# Antibody Fv variants against a tail assembly chaperone

Target, tail assembly chaperone: MAKFKLSLAALPDFKLPVKFKLANDQDVEVIFTVKHKKTSELQELLQKEDLSTKELITAIASDWDLEEEFNEENVIEFADLFPASTVALTTAYMQALAGQRVKN

Starting Fv, with heavy chain (HC) and light chain (LC) each numbered sequentially: VH: QVQLVQSGAEVKKPGASVKVSCKASGYTFTDYLINWMRQAPGQGLEWMGWINPNSGDTTYADKFQGRVTFTLDTSISTAYMELSRLRSDDTAVYYCARTRLLDGFLLPGSDIWGQGTLVTVSS VL: DVVMTQSPLSLPVTLGQPASISCRSSQSLLEHGGPSFFHWYLQKPGQSPQLLIYLILIRASGVPDRFSGSGSGTDFTLKISRVEAEDVGVYYCMQIFNWIYTFGQGTKLEIK

Co-folded model of the target and the binder:
């Protein structure tokens, strides 16, 4: 496995498994492709007065493993259909950024 | 200027009730939960519960369930906490604090706190 | 019932030196796909608590960059790279799990 060399330049996107429950108590998993945002960028984003669920999802993610295309219309539908998903995504994302370890 | 201003200190006897007010200004009252905490002298922070000014929904910590009631007057951007059947160990500073509701799902923390209201319960 | 355990409870520090405060939760943020949030507060002497770090790692407005947060799962850390006199006070960690808030016991930071 090639060793990842840390740089101060933009870091690559990474895969983030996000687990949540449906209303019928079924466990599901969606794998997002998420952006490696700087803490300063997250701070600026989270301070916006009118930040919406759609804005939050599209700011931190660029793709998902659903059959539907990752775009604004489908992100809105996804968040509306699965209200637990936004919290699950945000929780998993913050933990990945905060505790992410360098792999050998 | 964003602020939460609480009512003044209270002295109560055991068995009485107290009602603390928390008036918000400088922001949209219904966009934020109001959390209530207390702090006994020399002790740490203790969460009592929250009220959602948009829906009226409440959650009370188990310890206070049945003794505490949160209410609102949205016309004057004010939240109230009433604690009944007071005991001496209810002596504390009571705080209100706002917590942003991001589409009702994300809770980034309580960024603005009231100044605190000392409630003293003594015989 | 979530229990938040801070260590140390008392932290004397020499001015200009680093400090580190640990917080352990009995409920992992990772074990549940539902809503769990983790924040740090500072209560300076005679003042109301103030938000310091939210969502594990995001500094609140006006908080100097010498403060940083890290951690995941059940173990979280607040670091101060260089302690200043204004940093004196009691630090509380706090977790929200299923809309229930739980504070740690507090860590009193003092200049020795």
């Amino acid at each position: 496995m090639a060793k990842f060399k840390l740089s101060l330049a933009a870091l690559p996107d990474f895969k983030l498994p996000v687990k949540f429950k449906l209303a019928n108590d079924q466990d599901v998993e969606v794998i997002f492709t998420v952006k490696h945002k700087k803490t300063s960028e997250l701070q600026e984003l989270l301070q916006k007065e009118d930040l919406s669920t759609k804005e939050l999802i599209t700011a931190i993610a660029s793709d998902w493993d659903l059959e539907e295309e990752f775009n604004e219309e489908n992100v809105i539908e996804f968040a509306d259909l699965f209200p637990a998903s936004t919290v699950a995504l945000t929780t998993a994302y913050m933990q990945a950024l905060a505790g992410q370890r360098v792999k050998n | 200027q964003v602020q939460l201003v609480q009512s003044g200190a209270e002295v109560k006897k055991p068995g009485a009730s107290v009602k603390v007010s928390c008036k918000a200004s400088g922001y949209t009252f219904t966009d934020y939960l109001i959390n209530w905490m207390r702090q006994a002298p020399g002790q740490g922070l203790e969460w009592m519960g929250w009220i959602n000014p948009n829906s009226g929904d409440t959650t009370y910590a188990d310890k206070f369930q049945g003794r505490v009631t949160f209410t609102l007057d949205t016309s004057i951007s004010t939240a109230y906490m009433e604690l009944s059947r007071l005991r001496s160990d209810d002596t504390a500073v009571y705080y209100c604090a706002r917590t942003r509701l991001l589409d009702g799902f994300l809770l980034p923390g309580s960024d603005i706190w009231g100044q605190g209201t000392l409630v003293t319960v003594s015989s | 019932d979530v229990v938040m355990t801070q260590s140390p409870l008392s932290l004397p520090v020499t001015l200009g030196q680093p400090a580190s405060i640990s917080c352990r939760s009995s409920q992992s943020l990772l074990e549940h796909g539902g809503p769990s949030f983790f924040h740090w507060y500072l209560q300076k002497p005679g003042q109301s608590p103030q938000l310091l770090i939210y969502l594990i790692l995001i500094r609140a407005s006006g908080v100097p960059d010498r403060f940083s947060g890290s951690g995941s799962g059940t173990d979280f850390t607040l670091k101060i790279s260089r302690v200043e006199a204004e940093d004196v006070g009691v630090y509380y960690c706090m977790q929200i799990f299923n809309w229930i808030y739980t504070f740690g016991q507090g860590t009193k930071l003092e200049i020795k």

All structures and binding outcomes here are computed predictions, not measurements.

## The light-chain loops and HC position 100

The first candidate is LC I58L, and under it predicted affinity for the target holds steady. In CDR-L2, the isoleucine rests against the helical target residues L42, Q43 and M94. Leucine keeps these partners and also reaches target T39. The two side chains are equally large and similarly hydrophobic, so the site appears to accept either branching pattern. The starting design remains the running best.

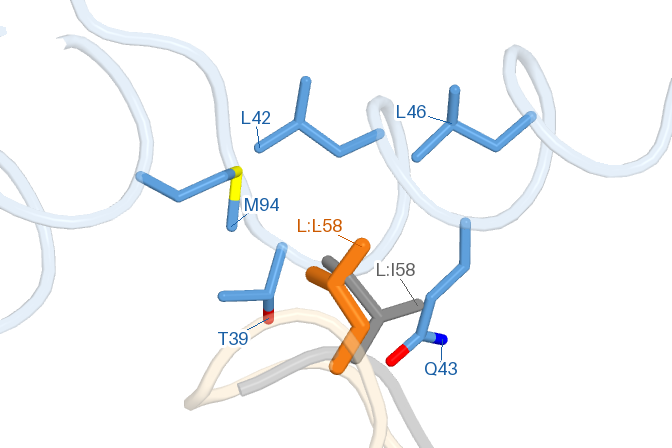
LC I58L beside target T39, L42, Q43, L46 and M94, with the old side chain gray, the new one orange and target residues blue. Throughout, dashed lines are the polar contacts of just the one model drawn; the discussion ignores those that don't recur across predictions.

The LC L30I/R59I variant's modelled affinity is maintained, and the running best is unchanged. Position 30 in CDR-L1 still lies against target Q95. Position 59 in CDR-L2 still hydrogen-bonds to target Q43 through its own backbone, which needs no arginine side chain. Elsewhere, LC I56 loses touch with target M94 and the LC G73 backbone gives up its bond to target Q95, at no evident net cost.

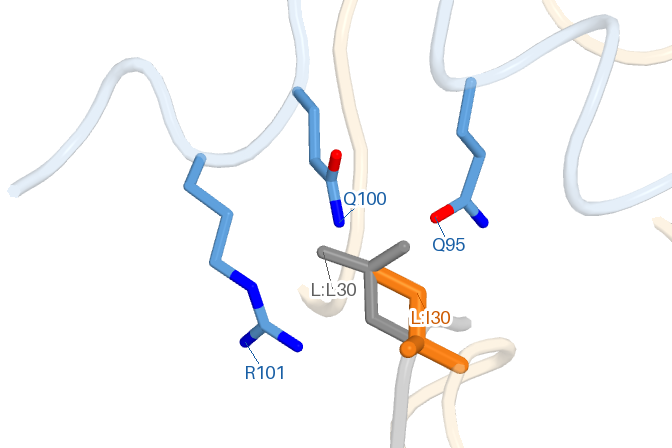
LC L30I with target Q95, Q100 and R101.

By the model's reckoning, HC R100H is a weaker binder than the running best, so it is set aside. This CDR-H3 arginine hydrogen-bonds to the backbone of target L46, K48 and E49, where a helix gives way to a loop, and also leans on E49. Histidine is shorter and mostly uncharged, and probably cannot span those backbone groups. The variant cannot be placed reliably on the target, so its contacts are unknown.

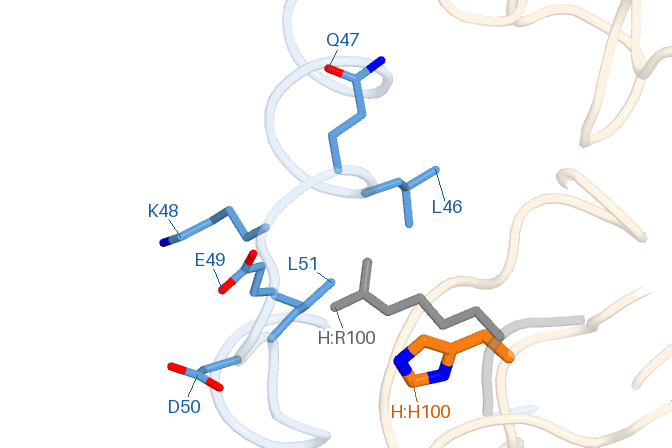
HC R100H overlaid on the earlier design's pose, with target residues L46 through L51.

A quick pass on LC L29T suggests it is binding-neutral in the model, and it is not kept. Leucine's packing against target Q95 becomes a hydrogen bond from threonine, plausibly an even trade beside a polar amide. In CDR-H3, HC L102 picks up target T53 while HC L106 lets go of target T90.

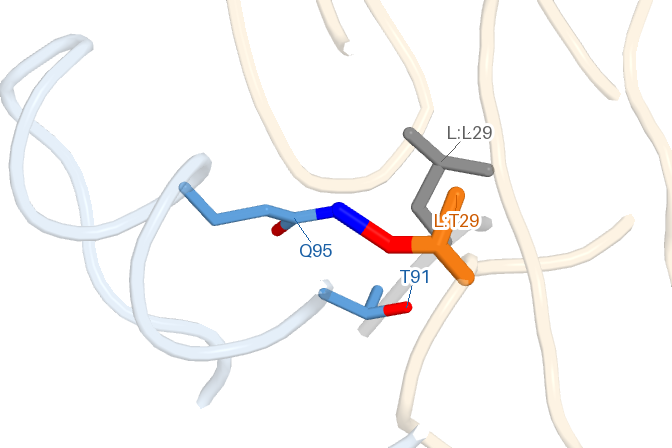
LC L29T next to target T91 and Q95.

## The hydrophobic stretch of CDR-H3

Under HC F105M, computed affinity stays level, and phenylalanine is retained. Its ring sits on target P83 and V87, one helical turn apart. The flexible methionine covers both and adds target T86, which suggests that aromaticity is not required here and that touching more residues is not automatically a gain.

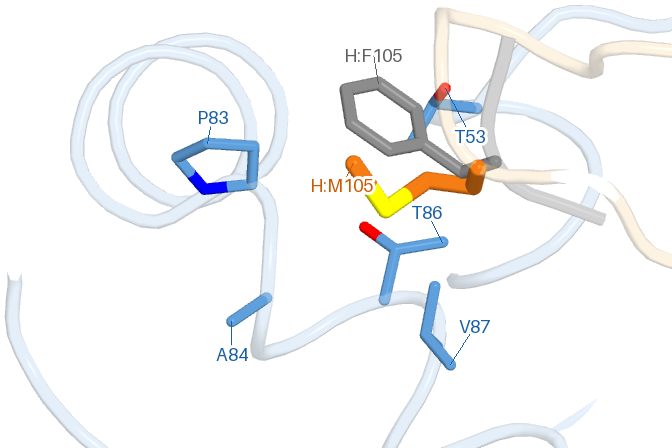
HC F105M among target T53, P83, A84, T86 and V87.

For HC F105Y/LC R59Y, predicted affinity is maintained, so neither substitution is carried forward. HC Y105, with its added hydroxyl, stays on target P83 but no longer meets V87. LC Y59 preserves the backbone hydrogen bond to target Q43, just as isoleucine does, despite a very different side chain.

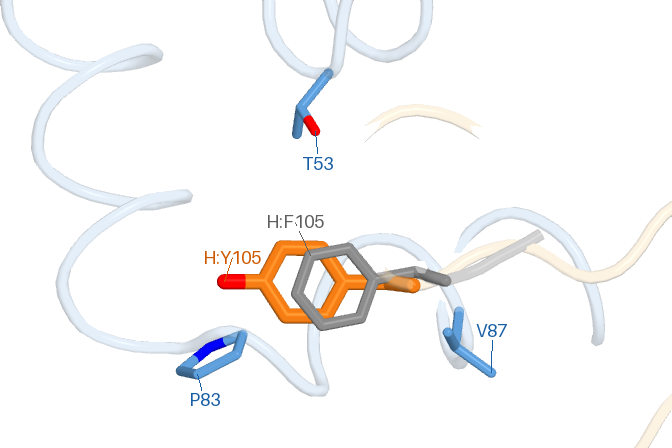
HC F105Y with target T53, P83 and V87.

HC P108F is, by the model's reckoning, a far stronger binder than the running best, and takes its place. Proline has no consistent contact with the target, whereas phenylalanine reaches target L46. Nearby, HC L107 and LC F37 now meet target T90 in place of HC L106. Covering a hydrophobic leucine with a large ring is a likely source of the gain, although freeing the loop from proline's backbone constraint may also contribute.

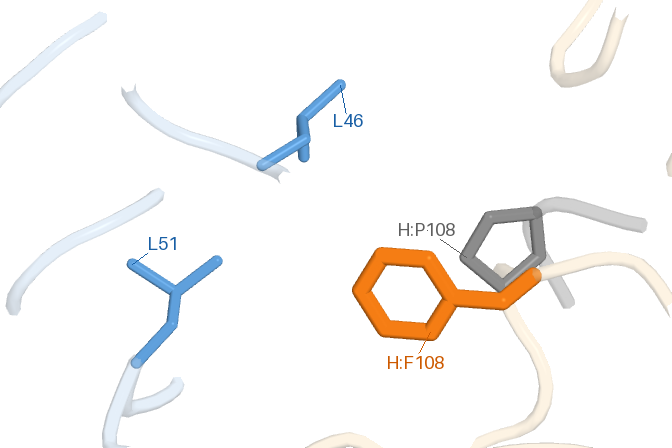
HC P108F beside target L46 and L51.

## Around target L46 and the T90–Q95 helix face

A quick pass on LC I56K predicts severe harm to binding, and the candidate is dropped. The CDR-L2 isoleucine nestles against target M94 and Q95. The lysine variant yields no dependable arrangement of the complex, so the explanation is an inference: a charged amine is probably costly to bury against methionine.

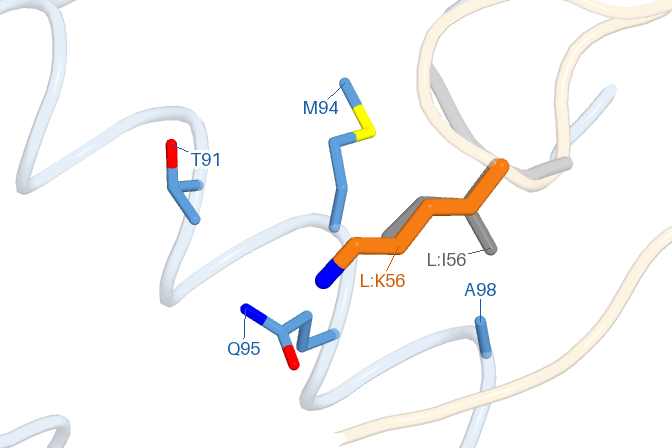
LC I56K superimposed on the earlier design's pose, with target T91, M94, Q95 and A98.

With HC F108Y, expected affinity holds steady, and F108 stays. Tyrosine keeps the ring against target L46 and adds a hydrogen bond to that residue's backbone. Target T90 passes from HC L107 and LC F37 back to HC L106. The ring common to both variants seems to be what matters, while the new bond may only repay the cost of taking a hydroxyl out of water.

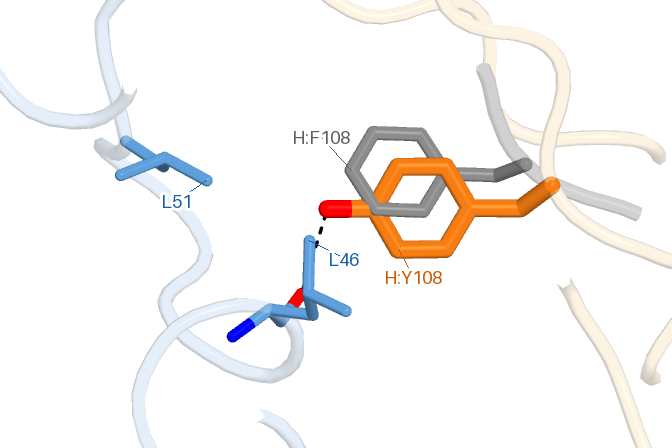
HC F108Y beside target L46 and L51.

The LC S36V variant's computed affinity is about the same, leaving the running best in place. The backbone of this CDR-L1 serine hydrogen-bonds to target T91, which valine only grazes, and LC F37 also slips off target T90. These contacts appear dispensable when the rest of the interface is intact.

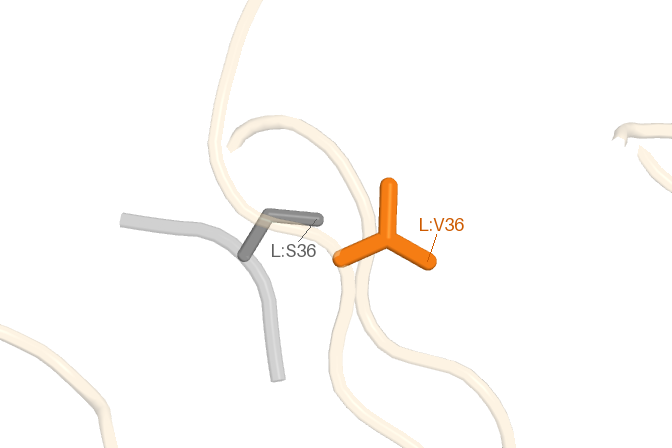
LC S36V, with no target residue near enough to be drawn.

The model rates HC R100G/LC L55D a far weaker binder than the running best, and the pair is discarded. Glycine removes the side chain that bonds to the backbone of target L46 and K48. Aspartate puts a negative charge where the CDR-L2 leucine lies against the hydrophobic target residues L46 and M94. Either change could be damaging, but they come together and give no trustworthy pose, so the loss cannot be divided between them.

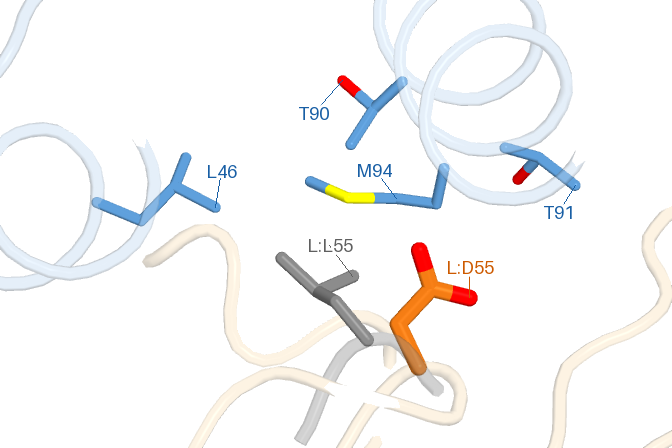
LC L55D with target L46, T90, T91 and M94.

On a quick pass, LC L29E seems to hurt predicted binding, so leucine stays. In the running best it covers target T91 and Q95, whereas glutamate offers only a hydrogen bond to Q95. Its neighbours loosen too: LC L30 leaves target Q95, LC S36 loses its backbone bond to target T91, and LC F37 leaves target T90. Since threonine is tolerated here in the starting design, charge or length is a likelier problem than polarity alone.

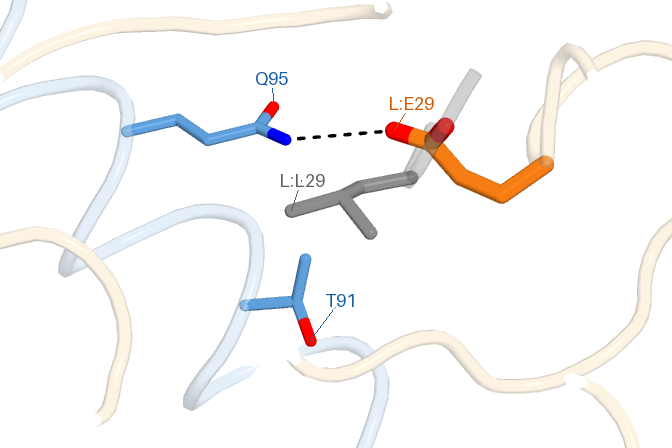
LC L29E next to target T91 and Q95.

## CDR-H3 near target T53, and CDR-L1

Under HC D103E/LC F37V, predicted affinity goes up, and this candidate becomes the running best. HC E103 does what the aspartate does, lying against target S52 and T53 and hydrogen-bonding to the backbone and side chain of T53. LC F37 rests on target V87 and T90, while the smaller valine only brushes target V87 and T91. HC L107 gains contact with target V87. The longer acid may bond with less strain, or removing the ring may let CDR-H3 settle, but neither substitution is tested alone.

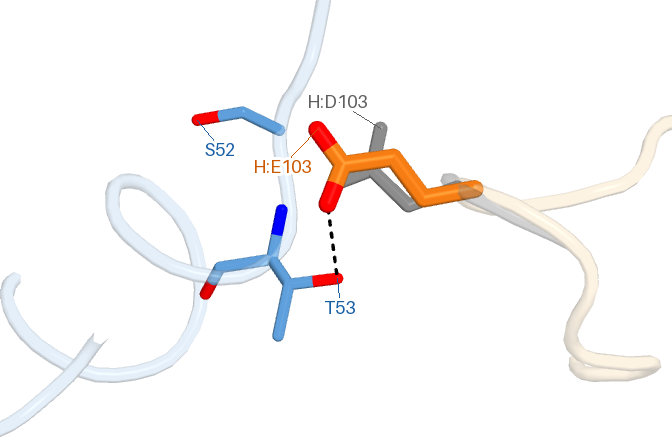
HC D103E with target S52 and T53.

The LC L30V variant's modelled affinity is maintained, and the substitution is not adopted. Leucine sits against target Q95, which the shorter valine hardly reaches. Contact between this position and the polar glutamine apparently contributes little.

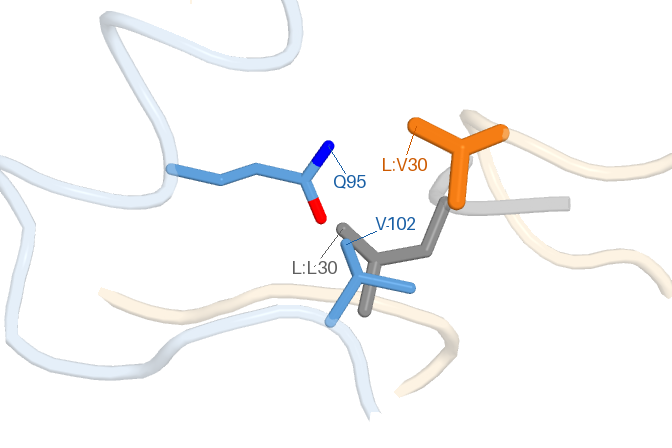
LC L30V with target Q95 and V102.

By the model's reckoning, LC H32E is as good a binder as the running best, which stays as it is. The histidine only skims target K19, F20 and K21, and glutamate makes no lasting contact, so the nearby lysines yield no stable salt bridge. LC L30 shifts from target Q95 to T91. Position 32 probably lies too far out on the rim for its charge to matter.

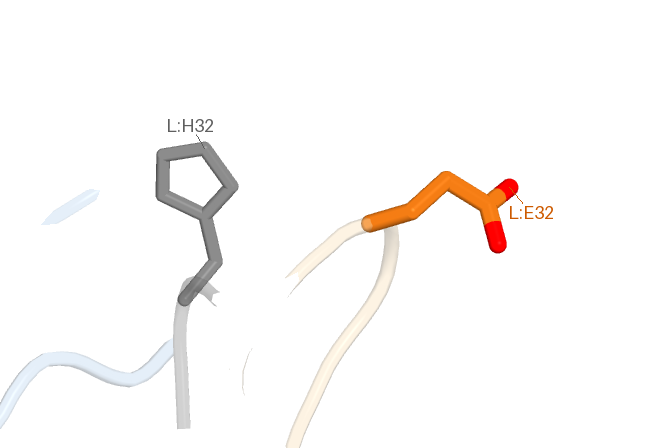
LC H32E with the old binder overlaid on the new pose and no target residue close enough to show.

A quick pass on HC F105I indicates that it helps predicted binding, and it joins the running best. Phenylalanine at this stage touches only target P83, and isoleucine sits on target T86 instead. Methionine also reaches T86 without a gain, so that contact alone does not explain the result. A compact, β-branched side chain may fit the helix better, or the substitutions adopted in between may have changed what suits the site.

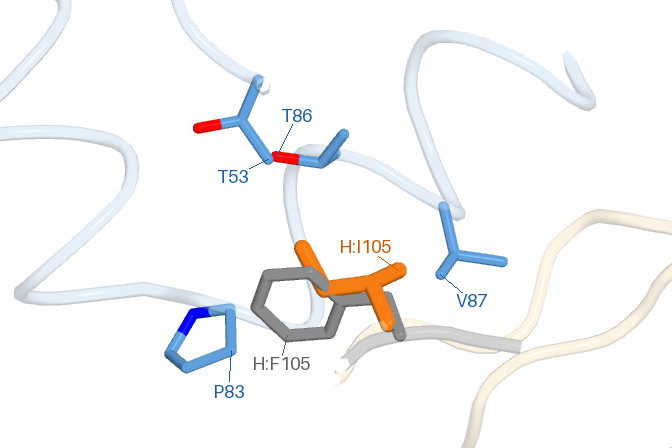
HC F105I among target T53, P83, T86 and V87.

## The arginines facing target Q43 to K48

Under HC R100Q, computed affinity goes down, and arginine is retained. Its hydrogen bonds to the backbone of target L46 and K48 disappear, leaving glutamine in only glancing contact with target K48 and E49. Glutamine can donate hydrogen bonds but, like histidine, lacks arginine's reach and steady positive charge. Both properties probably suit the carbonyls exposed at the end of a helix.

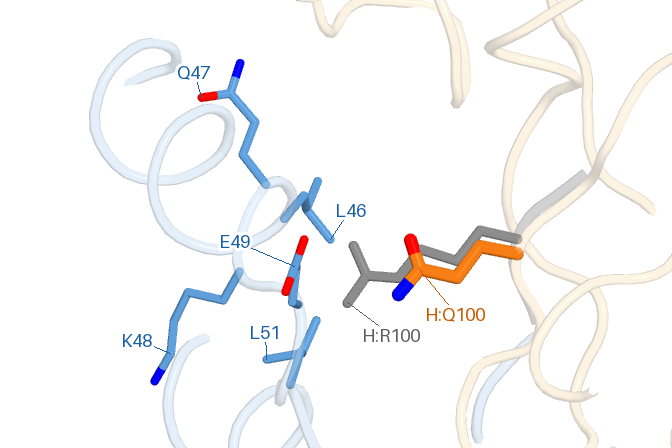
HC R100Q with target L46, Q47, K48, E49 and L51.

The LC R59E variant's predicted affinity is maintained, and the running best does not change. The hydrogen bond to target Q43 survives the charge reversal, as expected for a bond made by the binder's backbone. Together with the isoleucine and tyrosine candidates, this suggests that the side chain here matters little.

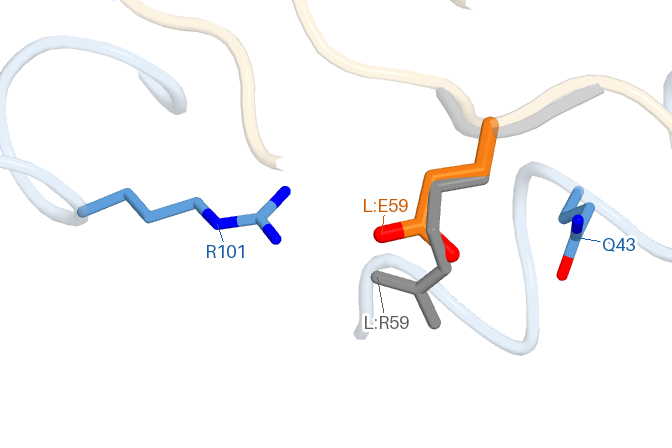
LC R59E with target Q43 and R101.

## The whole interface

The overall best design carries HC D103E/F105I/P108F and LC F37V, and is predicted to bind far better than the start.

Its sequence: VH: QVQLVQSGAEVKKPGASVKVSCKASGYTFTDYLINWMRQAPGQGLEWMGWINPNSGDTTYADKFQGRVTFTLDTSISTAYMELSRLRSDDTAVYYCARTRLLEGILLFGSDIWGQGTLVTVSS VL: DVVMTQSPLSLPVTLGQPASISCRSSQSLLEHGGPSVFHWYLQKPGQSPQLLIYLILIRASGVPDRFSGSGSGTDFTLKISRVEAEDVGVYYCMQIFNWIYTFGQGTKLEIK

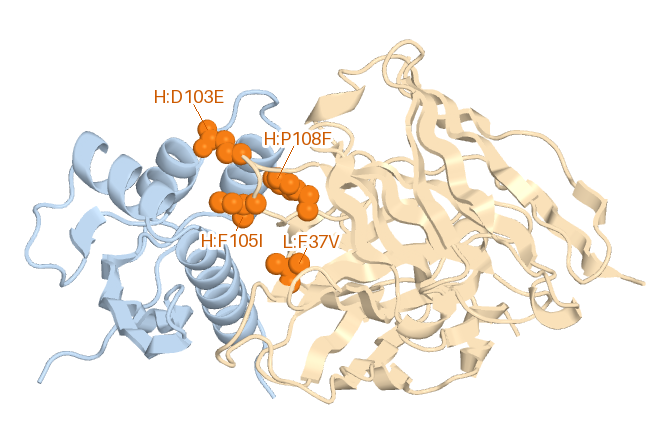
The final complex, with the target pale blue, the binder pale orange and side chains that differ from the start as orange spheres.

The predictions favor hydrophobic cover over target L46 and M94. That means an aromatic ring at HC 108, either phenylalanine or tyrosine, and aliphatic side chains across LC 55 to 58, with leucine as acceptable as isoleucine at 58. Along target T86, V87 and T90, they favor isoleucine at HC 105, with HC L107 lying alongside.

At the target loop from K48 to S52 and its flanking helix ends, the preferred hydrogen-bonding partners are arginine at HC 100 for the target backbone and an acid at HC 103 for target T53. Glutamate is favored there in combination with valine at LC 37. There is more freedom at LC 30, 32, 36 and 59, where contacts are peripheral or made through the backbone.

The predictions argue against shortening HC R100, returning to proline at HC 108, and placing charge where aliphatic residues meet the target helix from T91 to Q95: lysine at LC 56, glutamate at LC 29 and possibly aspartate at LC 55. For this target, they favor a well-fitted nonpolar surface against the helices, with the charged anchors kept beside the loop.